# Fitting a nanobody to a Lysinibacillus DUF2922 protein

A glutamine sits on a helix of our target, the DUF2922 domain-containing protein from Lysinibacillus. Its side chain offers a binder both a polar tip for hydrogen bonding and a short carbon stem to rest against.

Target sequence: MTQILELQFETTMGKTAIVTIDAPKPAITASDIQQVMQTIITGNVFEVKTGAFVAIKGARIINRQVSTFEFGTV

Starting nanobody: QVQLVQSGGGLVQAGGSLRLSCAASVRLSSINVMGWYRQAPGKQRELVADISSSGNTNYADSGKGRFTISRDNAKNTVYLQMNRLKPEDTAVYYCHALRLDYGVSLAWGQGTQVTVSS

A model of the two together, with the target as the first chain:
């Protein structure tokens, strides 16, 4: 099972920008995520065509479970 | 895991200057943002200044024009130069680092007391 942390921001032009982080550290809290997102905004870490990130819109953790079927050679 | 070690701080008279240092356990180029927060007794922790890996700086209004944040990549250290200090700047100052790679790291330094006497 793999986890992806999805961070959703509003940009200067009113569009949504999404930053994804693979395999976030275990037990990351909502408070941690808020601090991360606010720091991304104040640090102006990312630039996209729709402008700077100016507000937090939301975040989610996506749990992905992969089952692999192998069809071997005999 | 990013570890931060602070140095500097102490007691200074109003109008004086101090420089805070924060050394990181990893190369600064792998850290997206570093900076300082401060917390005075009975108040919420507030941003003072930060600097991104690309050199973008951000200053809170309370220190704008008086404080300068800078990086020394060779020493893995970020500095906060605080000039024209006021009694209102008295607080515990915490270094902060955000590293987005390798599972997201939020790190805080141990805190350093800055006391500005009138």
């Amino acid at each position: 099972m793999t986890q992806i942390l999805e961070l959703q921001f509003e940009t200067t032009m009113g569009k949504t920008a999404i930053v994804t982080i693979d395999a976030p550290k275990p037990a990351i809290t909502a408070s941690d995520i808020q601090q991360v997102m606010q720091t991304i905004i104040t640090g102006n870490v990312f630039e996209v065509k729709t402008g700077a990130f100016v507000a937090i819109k939301g975040a989610r953790i996506i749990n992905r479970q992969v089952s692999t079927f192998e069809f071997g050679t005999v | 895991q990013v570890q931060l070690v602070q140095s500097g701080g102490g007691l200074v008279q109003a109008g004086g200057s101090l420089r805070l240092s924060c050394a990181a356990s990893v190369r600064l180029s792998s850290i997206n943002v570093m900076g300082w927060y401060r917390q005075a007794p009975g108040k919420q922790r507030e941003l003072v200044a930060d600097i991104s890996s690309s050199g973008n700086t951000n200053y809170a209004d309370s220190g704008k024009g008086r404080f300068t944040i800078s990086r020394d990549n060779a020493k893995n250290t970020v500095y906060l130069q605080m000039n024209r200090l006021k009694p209102e700047d008295t607080a515990v100052y915490y270094c902060h680092a955000l590293r987005l790679d390798y599972g997201v790291s939020l790190a805080w330094g141990q805190g350093t007391q800055v006391t500005v006497s009138s």

All structures and outcomes here are computed, with nothing measured experimentally. Numbering runs sequentially along each chain, without an antibody scheme.

## D50S/N56Y/L106M

What does D50S/N56Y/L106M do? It ranks better than the start and becomes the running best.

In CDR3, Met106 keeps leucine's contacts with target Gln35 and Val36 and also reaches Asp32 on that helix. In CDR2, Tyr56 trades a hydrogen bond for packing against target Gly43 and Asn44, while Ser50 gives up the bond to target Thr42. Broader packing may outweigh the lost bonds, though no single change can take credit.

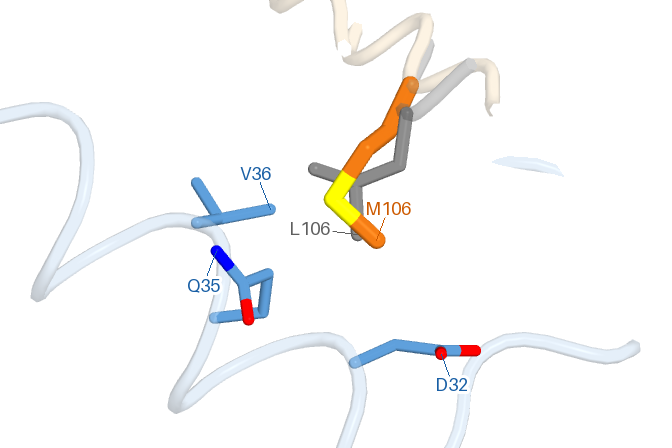
L106M beside target Asp32, Gln35 and Val36, with the old side chain gray, the new one orange and target residues blue. Each close-up shows one of several predicted models, with close polar atoms joined by dashes; the discussion ignores those that don't recur across predictions.

## L100I/G103T/V104Y

How does CDR3 take L100I/G103T/V104Y? The calculation favors it, and all three changes carry forward.

Where Val104 touched only target Ile21, the broad Tyr104 ring also covers the target's nonpolar Leu5, Pro24 and Val36. Thr103 and the backbone of binder Tyr102 now hydrogen-bond to the backbone of target Asp22, a strand residue. Ile100 leaves target Ile21 but stays against Ile40 and Phe46.

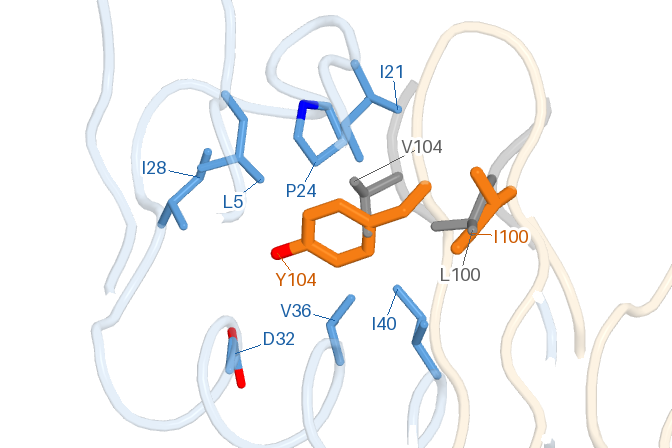
V104Y and L100I among target Leu5, Ile21, Pro24, Val36 and Ile40.

## Y102R

What about Y102R alone? The model finds it more likely to bind, making it the running best.

Arg102 keeps the backbone bond to target Asp22 and loses tyrosine's packing there. Its positive charge may suit the acidic aspartate, although no salt bridge appears.

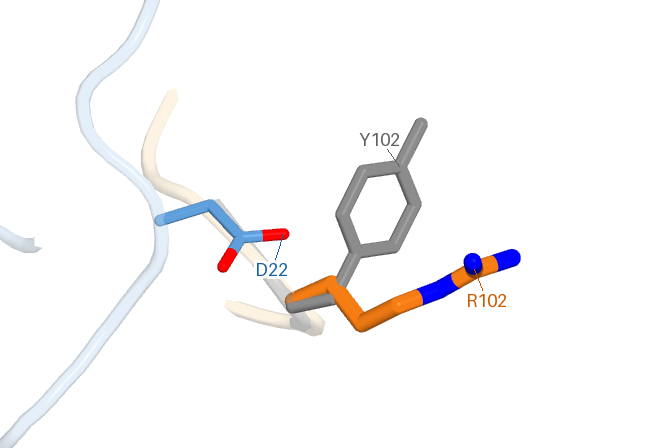
Y102R next to target Asp22.

## N32V/S50N/R102Y

Where does N32V/S50N/R102Y land? It ranks far worse and is dropped.

Previously, CDR1's Asn32 rested on target Val45, Ser50 grazed target Thr42 and Arg102 bonded to target Asp22. The model cannot place this variant reliably, so contacts offer no explanation, though restoring Tyr102 undoes a favored change.

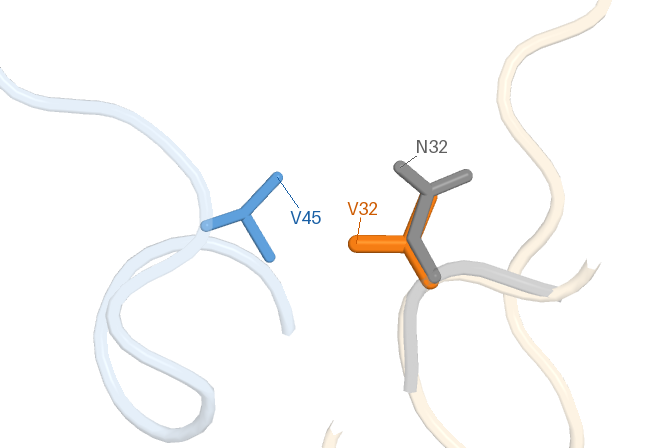
N32V near target Val45, with the variant laid onto the earlier design's pose.

## S50D/T103G/M106N

How does S50D/T103G/M106N fare? The calculation strongly disfavors it.

Gly103 has no lasting contact, and both it and Arg102 lack the earlier bonds to target Asp22, perhaps because glycine loosens the loop. Asn106 gains a hydrogen bond to target Gln35 but loses methionine's packing there and on target Asp32. Asp50, like serine, only brushes target Thr42.

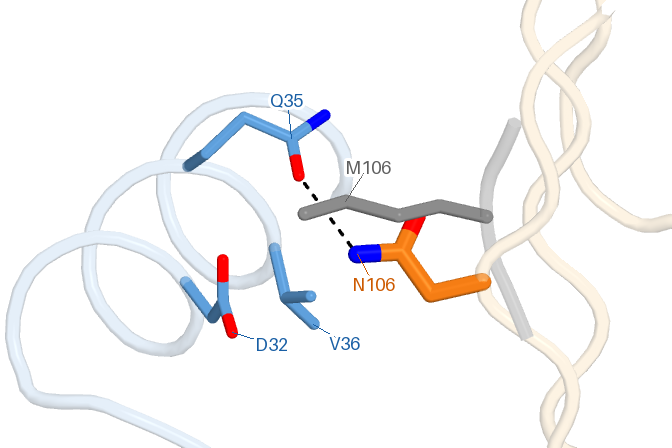
M106N beside target Asp32, Gln35 and Val36.

## N32D/T103G/M106N

And N32D/T103G/M106N? By the model, it is much less likely to bind.

The binder's new Asp32 still meets target Val45. Gly103 again forfeits the bond to target Asp22, and although Asn106 bonds to target Gln35, framework Tyr37 stops doing so. The recurring T103G/M106N pair is the likely cause.

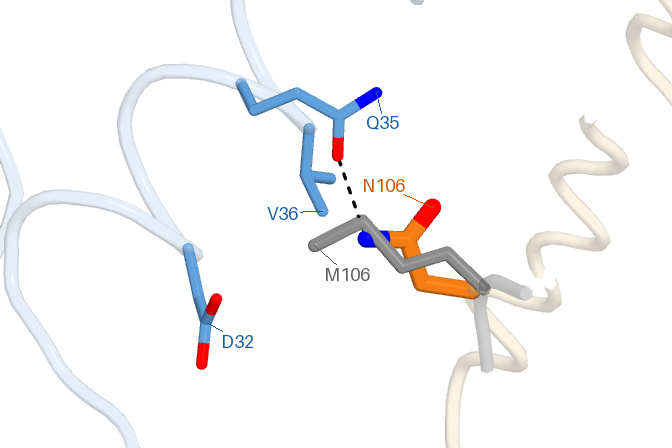
M106N against the target helix at Asp32, Gln35 and Val36.

## N32L/L98I/Y104V

What comes of N32L/L98I/Y104V? It ranks far below the running best.

No dependable pose emerges. Valine removes the ring that covered the target's nonpolar patch, and isoleucine branches differently from Leu98, which lay on target Val36 and Thr39. Either could matter, as could the CDR1 change.

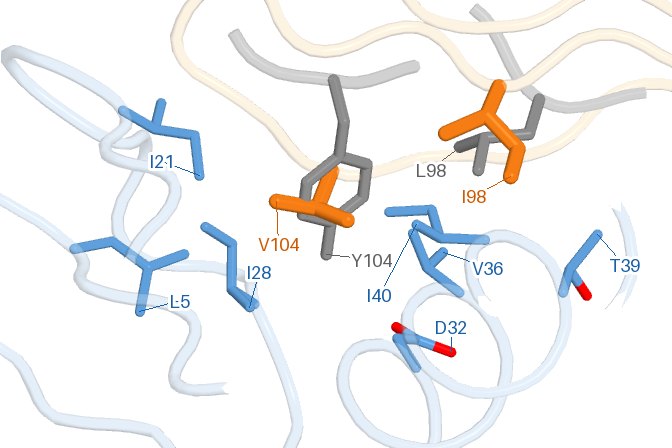
Y104V and L98I with target Leu5, Ile21, Val36 and Thr39.

## N32M/V33T/H96L

How is N32M/V33T/H96L judged? It is heavily disfavored by the calculation.

In the running best, binder residues 32 and 33 touch target Val45, Thr39 and Gly43, while His96 lies on target Gln35 and Thr39. The variant's placement is too uncertain to show what replaces these contacts.

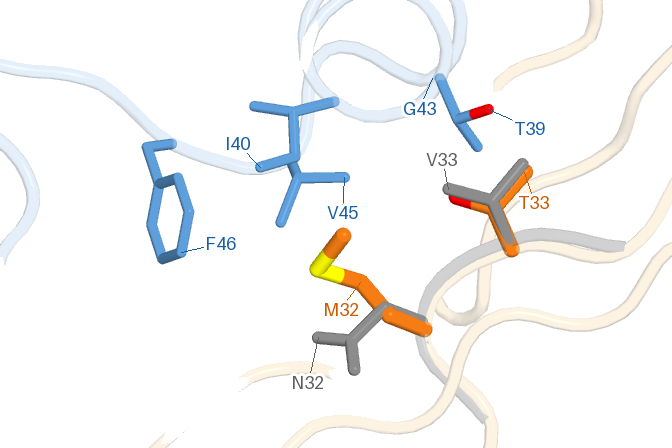
V33T and N32M near target Thr39, Gly43 and Val45, overlaid on the earlier design's pose.

## Y56N/Y104V/M106N

What happens with Y56N/Y104V/M106N? Binding becomes far less likely in the model.

Asn56 merely skims the target loop that tyrosine covered, Val104 loses target Leu5 and Val36, and Asn106 loses target Asp32. The unchanged Thr103 also lets go of target Asp22. New bonds to target Gln35 apparently cannot compensate.

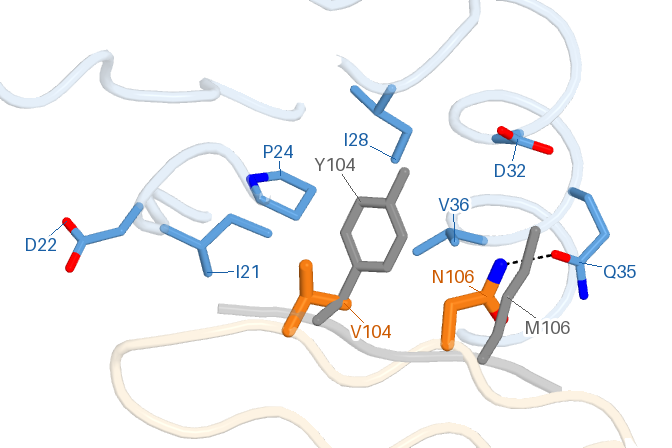
Y104V and M106N with target Ile21, Pro24, Asp32, Gln35 and Val36.

## S50P/S52Y/Y56I

How does CDR2 respond to S50P/S52Y/Y56I? The variant ranks much worse.

Both serines had only glancing contacts, at target Thr42 and Gly43, while Tyr56 lay against that loop. Proline may strain the backbone, or Tyr52 may crowd the interface, but without a trustworthy pose these remain guesses.

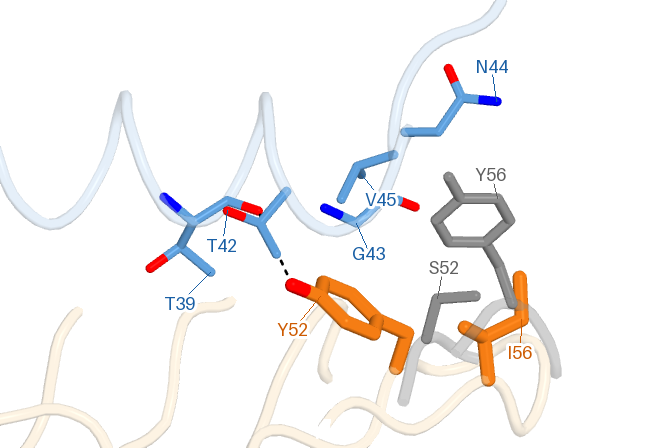
S52Y and Y56I by target Thr42, Gly43 and Asn44.

## Y56I/R102P/T103H

What follows from Y56I/R102P/T103H? The calculation disfavors it by a wide margin.

Pro102 and His103 both lose hold of target Asp22, plausibly because proline restricts the backbone and has no amide hydrogen to donate. Ile56 hardly reaches target Gly43 and Asn44, and Tyr104 slips off target Leu5 and Pro24.

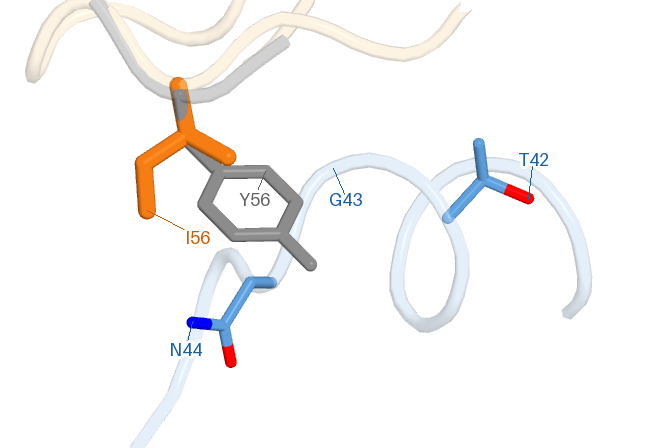
Y56I beside target Thr42, Gly43 and Asn44.

## H96L

What does H96L do by itself? It ranks far worse.

Leu96, at the base of CDR3, keeps target Thr39 but loses target Gln35. Farther along, Thr103 parts from target Asp22 and Tyr104 from target Pro24. Histidine's flat, polar ring may therefore help position the whole loop.

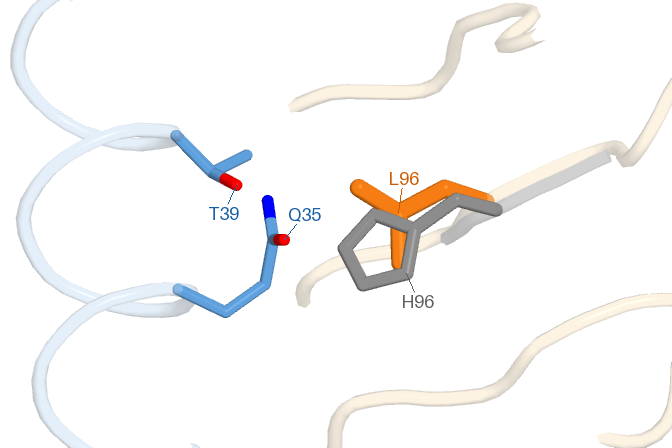
H96L with target Gln35 and Thr39.

## N32L/N58D/R102T

Where does N32L/N58D/R102T stand? It is much less likely to bind, by the model.

Leu32 gains target Phe46 as Ile100 loses it. Thr102 preserves the backbone bond to target Asp22, without arginine's charge. Asp58 loses the bond to target Thr42's backbone, probably because aspartate lacks asparagine's donor group.

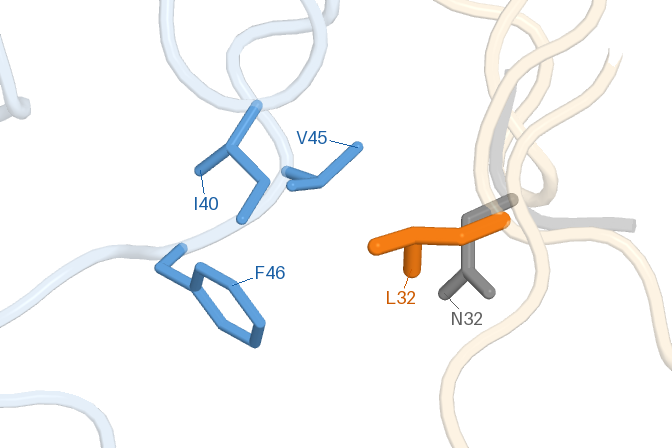
N32L near target Ile40, Val45 and Phe46.

## S50Y/R102E/T103R

How about S50Y/R102E/T103R? The calculation sharply disfavors it.

Tyr50 adds packing and a hydrogen bond at target Thr39, so contacts alone explain this poorly. Arg103 does lose threonine's bond to target Asp22, and Glu102, though still backbone-bonded, may repel that aspartate.

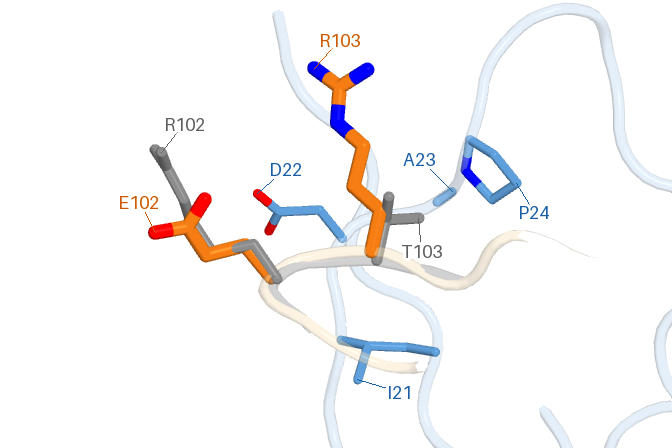
T103R and R102E along target Ile21, Asp22, Ala23 and Pro24.

## N58L/R102I/T103I

What is the effect of N58L/R102I/T103I? It ranks worse than the running best.

Leu58 still touches target Thr42, both isoleucines touch target Asp22, and Ile102 retains its backbone bond. However, hydrocarbon side chains cannot make the hydrogen bonds of Asn58 and Thr103, which may account for the decline.

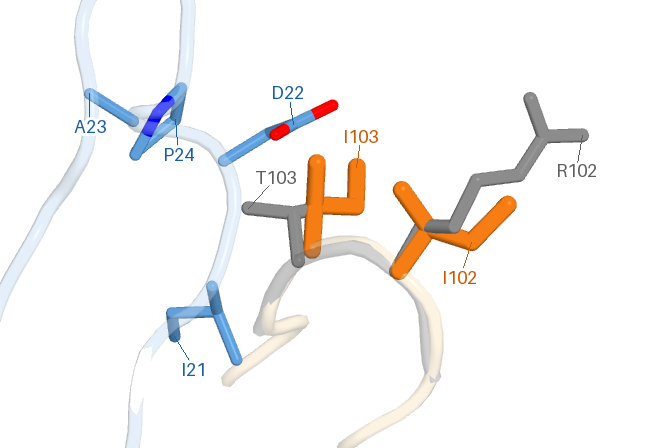
T103I and R102I along target Ile21, Asp22, Ala23 and Pro24.

## Y104V

And Y104V on its own? The model rates it less likely to bind, so tyrosine stays.

Val104 holds target Ile21 and Val36 but falls short of target Leu5 and Pro24. This isolated change suggests that the ring's reach matters.

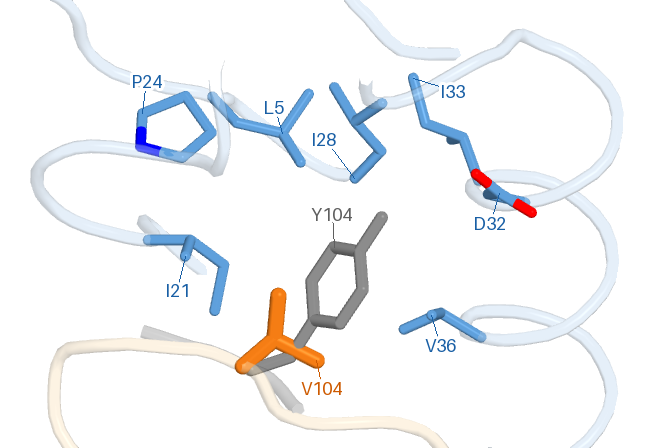
Y104V among target Leu5, Ile21, Pro24 and Val36.

## D50S/N56Y/L100I/Y102R/G103T/V104Y/L106M together

The overall best combines the first three variants. It ranks far better than the start, with a confidently predicted interface.

Final sequence: QVQLVQSGGGLVQAGGSLRLSCAASVRLSSINVMGWYRQAPGKQRELVASISSSGYTNYADSGKGRFTISRDNAKNTVYLQMNRLKPEDTAVYYCHALRIDRTYSMAWGQGTQVTVSS

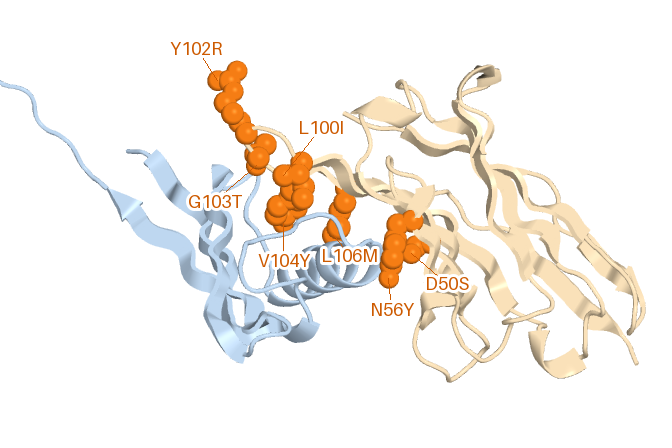
The whole final complex, with the target pale blue, the binder pale orange and side chains that differ from the start as orange spheres.

## What this target wants

The predictions favor a CDR3 that spans the target's helix and strand. Single changes give the clearest evidence: histidine over leucine at binder position 96, against target Gln35 and Thr39; tyrosine over valine at 104, across target Leu5, Ile21, Pro24 and Val36; and arginine over tyrosine at 102, beside target Asp22.

Grouped changes suggest, less firmly, keeping the binder's small donors Thr103 and Asn58 for the target backbone, Met106 for the helix and Tyr56 for the following loop. Binder Leu98 and Ile100 add nonpolar packing, while framework Tyr37 and Trp108 meet target Gln35.

The calculations disfavor variants that remove those donors, shrink the tyrosines, or put proline or glutamate at 102. They also argue against trading Met106's packing for a hydrogen bond to the glutamine: every variant carrying Asn106 makes that bond and still ranks far worse.